Interviewer: This site on an Escherichia coli fimbrial protein sets aromatic and aliphatic side chains among amides, acids and an arginine. How does a nanobody cover the greasy parts while satisfying the polar ones?

The target sequence is AACPLLLGKIKVLASEFDANNFTLNKGTAENIGFAIFLDDGTLTRMRPGLKTPLKDNGSGQYFLNLNAQYARTSGNPVTKGSVESTVTIKISAD

The starting nanobody is QVQLVESGGGLVQAGGSLRLSCAASGSVFSDNVSGWYRQAPGKQRELVAAIGSRGNTNYADSVKGRFTLSRDNAKNTVYLQMNSLKPEDTAVYYCNVFVEEDYWGQGTQVTVSS

Folding the sequences together gives this model.
């Protein structure tokens, strides 16, 4: 019988994301973080509990491509400072 | 502030083609994730096609092989070429770009008659 495609569940630490699923900034600038986009067949932002099909690179390896962009995390002005975030990712098969 | 203006929608018979355009008020597409969404009456808005800053593209399964997204950075414009249109493609199509927050166009109606 045919095996189903691998469906990957992404576990990220919720404590590393704000309520709108932007990353928290560990740097000194305020009101800014990152939006992390998936480009694996949909343009979905990374969030706790996300499930996504993993892409096979044709050699039996699976991958997840990510793109990070700055994001304003509130209606307040972004202040001067550094912008740095850490995202802890665990990928598991269902 | 980013303004997006869609054009190219209309009425077309099944099997036909349309080309949607989305012109931006500034040079935003080369550095930012952008794309097209659609919403049919009574349904949720869904992603149709997206293009990243590197030019990589992603498509909804329902449109793969029929729709092609492209970008002309010199004209600050993204395009959606829609071929082999089906009645289920009928929807309002919206252009989107994320520049620190989401910006949306006004929408352009695409109607595919059987």
């Amino acid at each position: 019988a045919a095996c189903p495609l691998l469906l990957g569940k992404i576990k990220v630490l919720a404590s590393e994301f704000d309520a709108n699923n932007f990353t928290l900034n560990k740097g000194t600038a305020e009101n800014i973080g990152f939006a992390i986009f998936l480009d694996d067949g949909t343009l979905t932002r990374m969030r706790p509990g996300l499930k996504t099909p993993l892409k096979d690179n044709g050699s039996g390896q699976y991958f997840l491509n990510l793109n990070a962009q700055y994001a304003r995390t509130s209606g307040n002005p972004v202040t001067k400072g550094s912008v740095e975030s850490t995202v802890t990712i665990k990928i598991s098969a269902d | 502030q980013v303004q997006l203006v869609e054009s190219g929608g209309g009425l077309v018979q099944a099997g036909g083609s349309l080309r949607l355009s989305c012109a931006a008020s500034g040079s935003v597409f080369s550095d930012n994730v952008s794309g097209w969404y659609r919403q049919a009456p009574g349904k949720q808005r869904e992603l149709v096609a997206a293009i990243g800053s590197r030019g990589n593209t992603n498509y909804a399964d329902s449109v793969k092989g029929r729709f092609t997204l492209s970008r002309d950075n010199a004209k600050n414009t993204v395009y959606l070429q829609m071929n082999s249109l089906k009645p289920e493609d009928t929807a309002v199509y919206y252009c989107n770009v994320f520049v620190e927050e989401d910006y949306w166009g006004q929408g352009t109606q695409v109607t595919v008659s059987s």

Designer: Its Phe98, in CDR3, lies against target Phe22, Ala35, Phe37, Gln69 and Ala71. Binder Asn32 hydrogen-bonds to target Gln69, and binder Glu101 forms a salt bridge with target Arg72. Numbering is sequential, not an antibody scheme. All structures and binding effects here are computed predictions, not experimental findings.

Interviewer: Binder Asn56 in CDR2 grazes target Asp39, and binder Tyr59 has no stable contact. Is Asn56Gln with Tyr59Arg an upgrade?

Designer: No, a predicted downgrade, so the starting design remains the parent, the best so far. The mutant has no reliable pose, leaving no contacts to explain the loss.

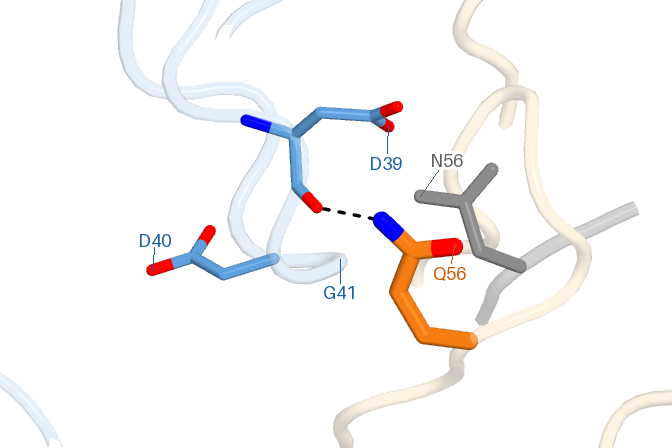
Asn56Gln, with the old side chain gray, the new one orange, and target Asp39, Asp40 and Gly41 blue. Only one of the repeated predictions is pictured each time, with dashes for its possible hydrogen bonds; the text follows the consensus of the predictions, so the two can differ.

Interviewer: Binder Asp31 in CDR1 brushes target Gln69, while binder Glu100 rests on target Arg72, their backbones hydrogen-bonded. What's the binding outcome of Asp31Arg with Glu100Met?

Designer: A predicted improvement, and both carry forward. Arg31 makes a backbone hydrogen bond with target Gln69. Met100 keeps the backbone pairing and contacts target Ile32, Tyr70 and Ala71. That nonpolar patch plausibly suits methionine, though this mutant cannot separate the two substitutions.

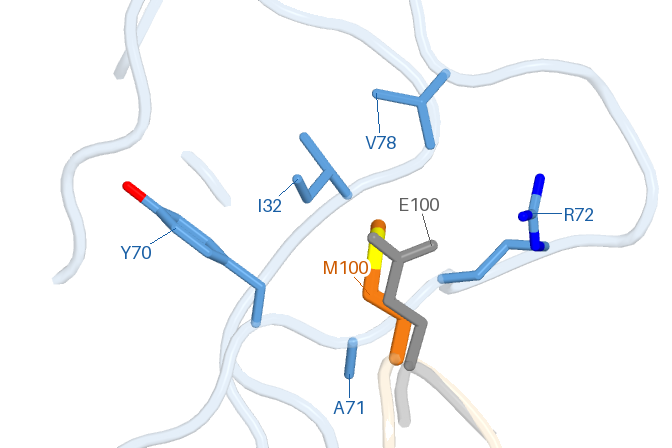
Glu100Met beside target Ile32, Tyr70, Ala71 and Arg72.

Interviewer: Binder Ser53 in CDR2 only just reaches target Asn67. Gain, loss or no change from Ser53Asn?

Designer: Essentially no change is predicted, so serine stays. Asn53 hydrogen-bonds to target Asn67, but that bond may merely replace one with water.

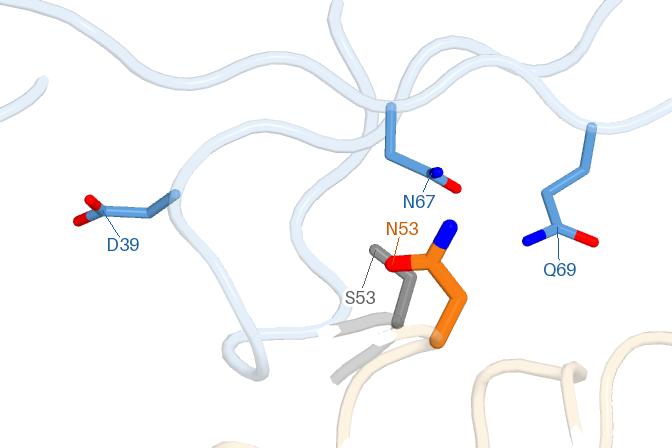
Ser53Asn near target Asp39, Asn67 and Gln69.

Interviewer: Binder Val33 in CDR1 sits against target Phe37. Is Val33Pro an upgrade?

Designer: Yes, a predicted upgrade, and it joins the parent. Pro33 contacts target Gln69 as well as Phe37. Its compact ring probably fits the aromatic surface, and may also steady the loop by restricting backbone rotation.

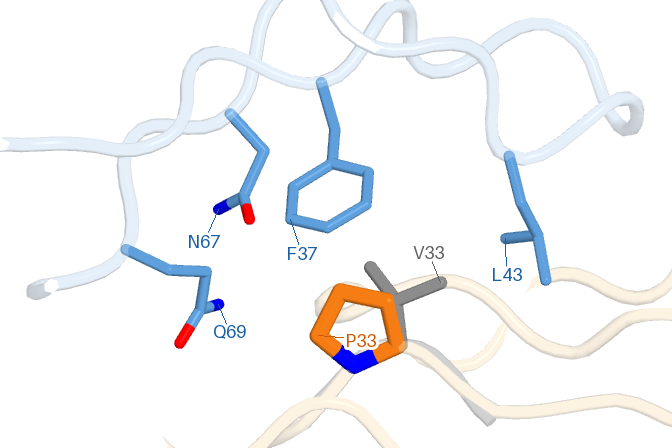
Val33Pro with target Phe37, Leu43, Asn67 and Gln69.

Interviewer: Next door, binder Ser34 lightly touches target Leu43. What's the outcome of Ser34Thr?

Designer: A large reduction in predicted binding, so serine stays. No dependable pose emerges. Threonine keeps the hydroxyl and adds just a methyl, which suggests little tolerance for branching near this backbone.

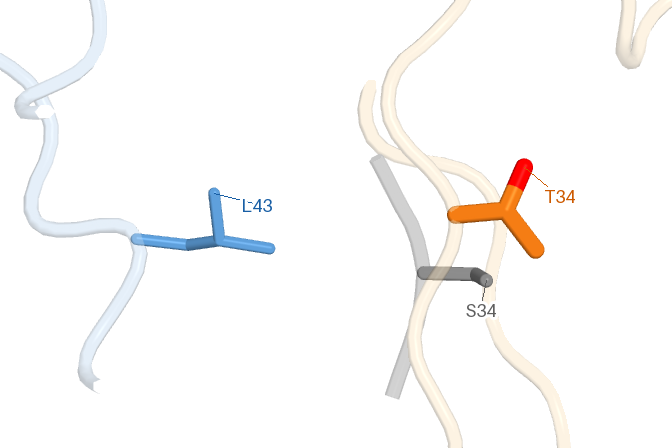
Ser34Thr beside target Leu43.

Interviewer: Binder Asn56 skims target Asp39, and binder Phe98 covers the patch around target Phe22 and Phe37. Gain, loss or no change from Asn56Tyr with Phe98Leu?

Designer: A large predicted loss, and neither is kept. The mutant cannot be placed with confidence. Leucine may cover that patch less fully than a ring does, but either substitution could be responsible.

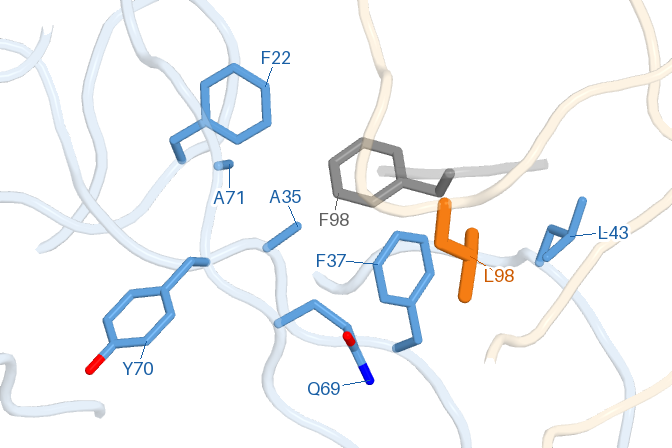
Phe98Leu among target Phe22, Ala35, Phe37, Gln69 and Ala71.

Interviewer: Is Asn56Tyr alone, at that glancing contact with target Asp39, an upgrade?

Designer: No, a large predicted downgrade, again without a trustworthy pose, so asparagine stays. A rigid aromatic ring may be hard to fit beside this target loop. Since tyrosine does such damage alone, the previous mutant says little about leucine.

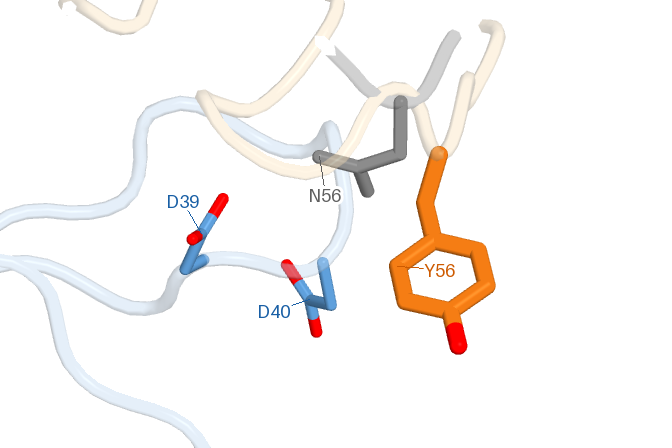
Asn56Tyr near target Asp39 and Asp40.

Interviewer: Binder Met100 lies against target Ile32, Tyr70, Ala71 and Arg72. What's the binding outcome of the reversal, Met100Glu?

Designer: A predicted reduction, so methionine stays. Glu100 retains target Tyr70 and Arg72, including the backbone bond, but loses Ile32 and Ala71. This isolates methionine's benefit: covering nonpolar surface seems worth more here than putting another negative charge near the arginine.

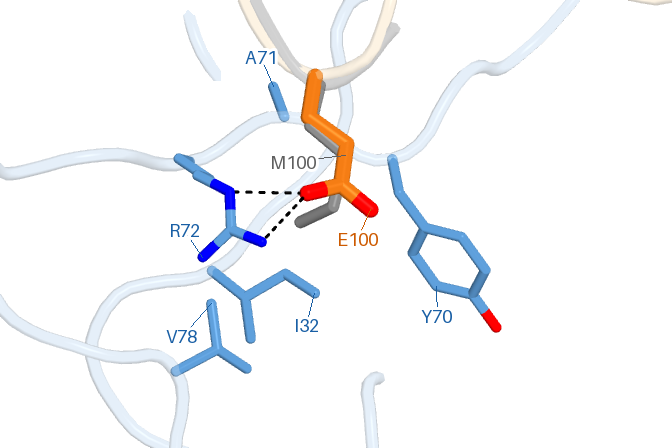
Met100Glu with target Ile32, Tyr70, Ala71 and Arg72.

Interviewer: Binder Val99 in CDR3 has no lasting contact with the target. Gain, loss or no change from Val99Tyr?

Designer: A predicted gain, giving a new parent. Tyr99 makes no consistent contact either, and binder Met100 even loses touch with target Ala71, so the contacts don't explain it. An effect on the loop's shape is one possibility.

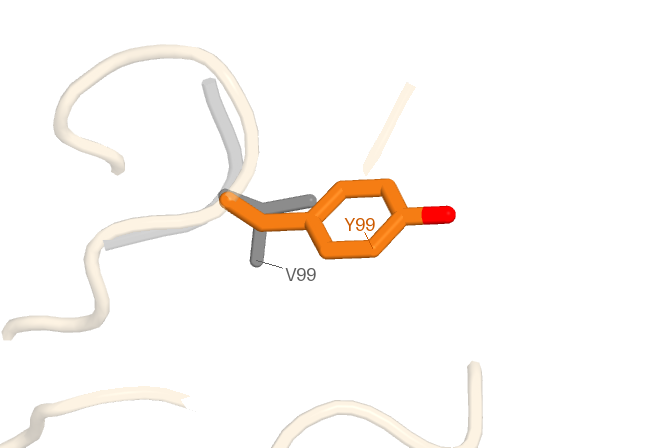
Val99Tyr, with no target residue close enough to draw.

Interviewer: In this parent, binder Pro33 meets target Phe37 and Gln69, binder Asn56 hydrogen-bonds to the backbone of target Asp39, and binder Met100 rests on target Tyr70 and Arg72. Are Pro33Val, Asn56Ser and Met100Leu together an upgrade?

Designer: No, a predicted downgrade, and the parent stands. Val33 trades target Gln69 for Leu43, Ser56 swaps the hydrogen bond for contact with target Asp40, and Leu100 loses packing against target Arg72 while keeping the backbone bond. Binder Asn32 and Ser53 gain contacts with target Gln69 and Asp39 respectively, apparently too little to compensate. No single substitution can be blamed from this.

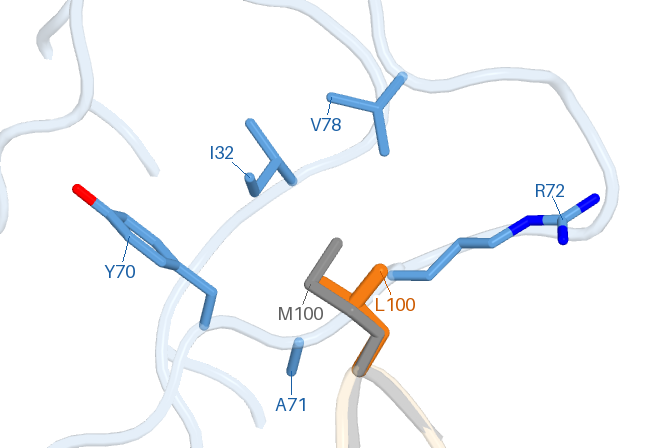
Met100Leu beside target Ile32, Tyr70, Ala71 and Arg72.

Interviewer: Back at binder Ser34, on the fringe of target Leu43, what's the outcome of Ser34Ile?

Designer: A large reduction in computed binding, so it is dropped. There is no convincing pose. Isoleucine and threonine both branch at the beta carbon, so I suspect crowding, whether or not a hydroxyl remains.

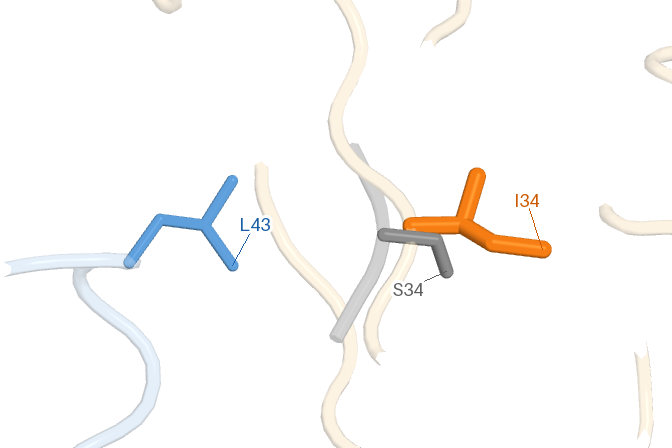
Ser34Ile laid onto the parent's pose, beside target Leu43.

Interviewer: Binder Asn56 still bonds to the backbone of target Asp39. Gain, loss or no change from Asn56Arg?

Designer: No real change is predicted, and asparagine stays. Arg56 gives up that bond and leans on target Asp40. Positive charge near an acidic loop may offset the loss. Arginine is large but flexible, so size alone is unlikely to explain tyrosine's result.

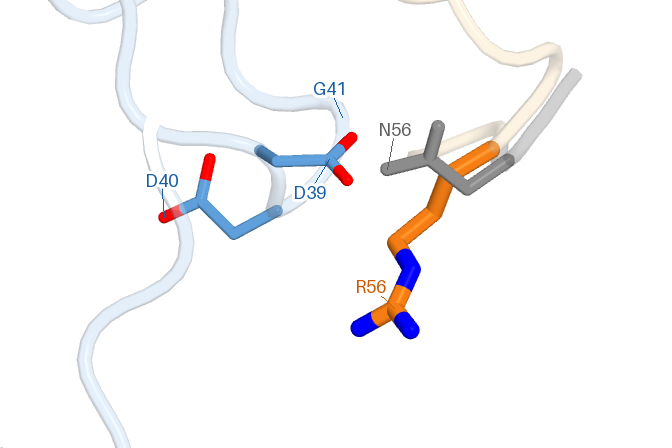
Asn56Arg near target Asp39, Asp40 and Gly41.

Interviewer: With binder Pro33 against target Phe37 and Gln69, is Pro33Val by itself an upgrade?

Designer: No, a predicted downgrade, so proline stays. Val33 touches target Phe37 and Leu43, but both it and binder Phe98 lose their packing against target Gln69. Proline may therefore help seat that phenylalanine too. This substitution could also account for the earlier triple mutant's decline.

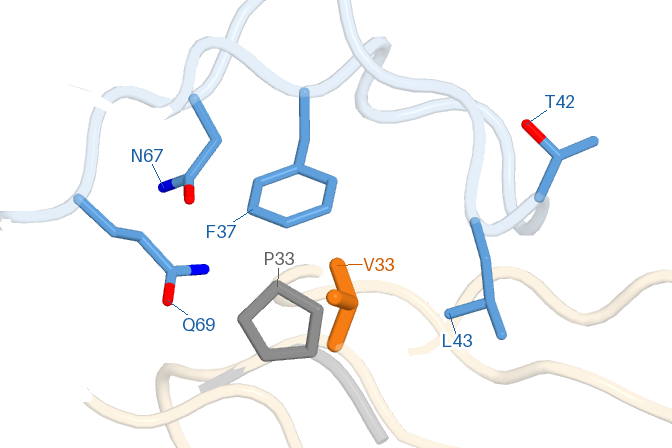
Pro33Val with target Phe37, Leu43 and Gln69.

Interviewer: Binder Arg31 has a backbone hydrogen bond with target Gln69. Binder Arg54 forms a salt bridge with target Asp39, whose backbone bonds to binder Asn56. What's the binding outcome of Arg31Tyr, Arg54Lys and Asn56His?

Designer: No meaningful shift in the prediction, and none is kept. Tyr31 preserves the backbone bond, which needs no particular side chain. Lys54 simply touches target Asp39, and His56 touches target Asp40. The lost polar links look dispensable, unless opposing effects cancel.

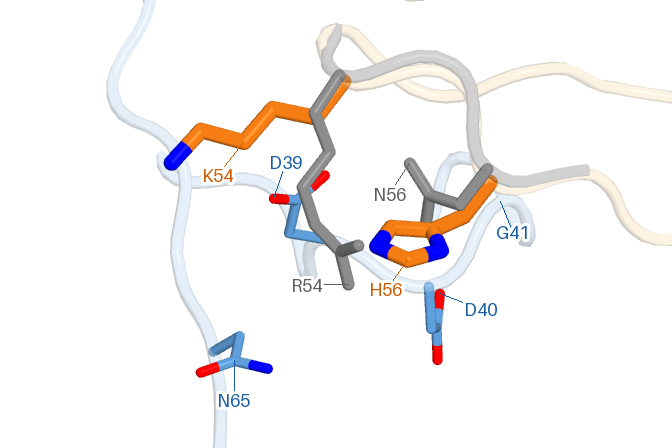
Asn56His and Arg54Lys near target Asp39, Asp40, Gly41 and Asn65.

Interviewer: In CDR2, binder Ile51 grazes target Leu43, binder Arg54 pairs with target Asp39, and binder Thr57 has no regular partner. Gain, loss or no change from Ile51Met, Arg54Ser and Thr57Lys?

Designer: A predicted gain, and all three enter the parent. Ser54 hydrogen-bonds to target Asp39, Met51 brushes target Gly41 and Leu43, and Lys57 skims target Asp40 and Gly41. Binder Ser53 adds a backbone hydrogen bond to target Asp39, and binder Asn56 now also contacts target Asp40. The two loops seem to fit more closely, though the credit belongs to the set.

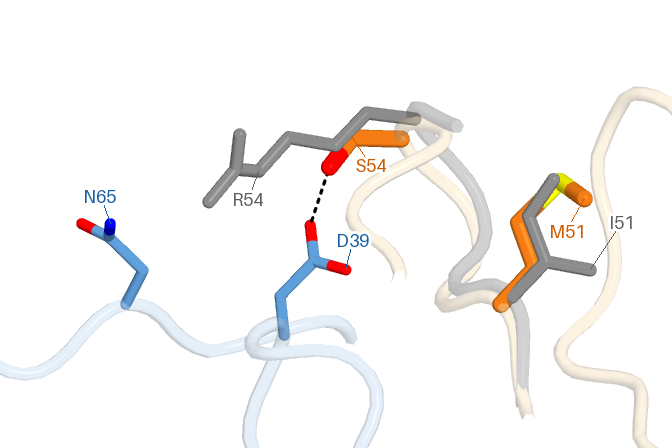
Arg54Ser and Ile51Met with target Asp39 and Asn65.

Interviewer: Binder Asn56 engages target Asp39 and Asp40, binder Asn58 lies on target Gly41 and Thr42, and binder Met100 on target Tyr70 and Arg72. Are Asn56His, Asn58Gln and Met100Gly an upgrade?

Designer: No, a large predicted downgrade, and the parent stays. The hydrogen bonds to the target's backbone survive, but His56 loses target Asp40, Gln58 loses target Thr42, and Gly100 has no side chain to pack. Lost coverage and a looser CDR3 are plausible causes, with each substitution's share unknown.

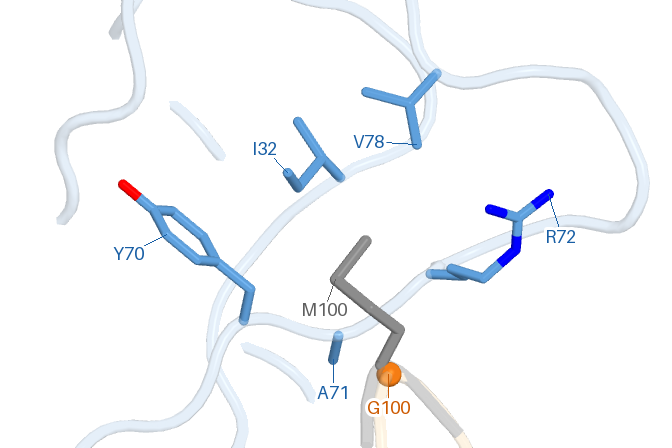
Met100Gly beside target Ile32, Tyr70, Ala71 and Arg72.

Interviewer: Which design comes out best overall?

Designer: The one carrying Asp31Arg, Val33Pro, Ile51Met, Arg54Ser, Thr57Lys, Val99Tyr and Glu100Met. It is predicted to bind far better than the start, with a confidently modelled interface.

Its sequence is QVQLVESGGGLVQAGGSLRLSCAASGSVFSRNPSGWYRQAPGKQRELVAAMGSSGNKNYADSVKGRFTLSRDNAKNTVYLQMNSLKPEDTAVYYCNVFYMEDYWGQGTQVTVSS

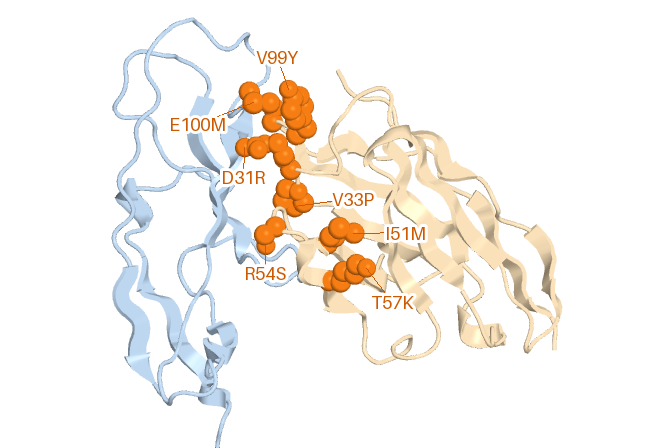
The whole final complex, with the target pale blue, the binder pale orange and side chains that differ from the start as orange spheres.

Interviewer: So what does this target want from a binder?

Designer: The predictions favor nonpolar cover for its strands: proline at binder position 33 against target Phe37 and Gln69, and methionine at binder position 100 against target Tyr70 and Arg72. Binder Phe98 spans the patch around target Phe22 and Phe37, though no mutant tests it alone. Around these, binder Arg31 and Asn32 hydrogen-bond to target Gln69, while target Arg72 takes a backbone bond from binder Met100 and a salt bridge from binder Glu101.

Along the target's loop from Asp39 to Thr42, the favored design uses small polar side chains, binder Ser53, Ser54, Asn56 and Asn58, with no salt bridge apparently required. Binder Tyr37 and Ala50 cover target Leu43, and tyrosine is favored at binder position 99 despite lacking a stable contact. On the binder, the predictions argue against beta-branching at 34, tyrosine at 56, valine at 33 and glutamate at 100, and, less certainly, against removing the side chain at 100.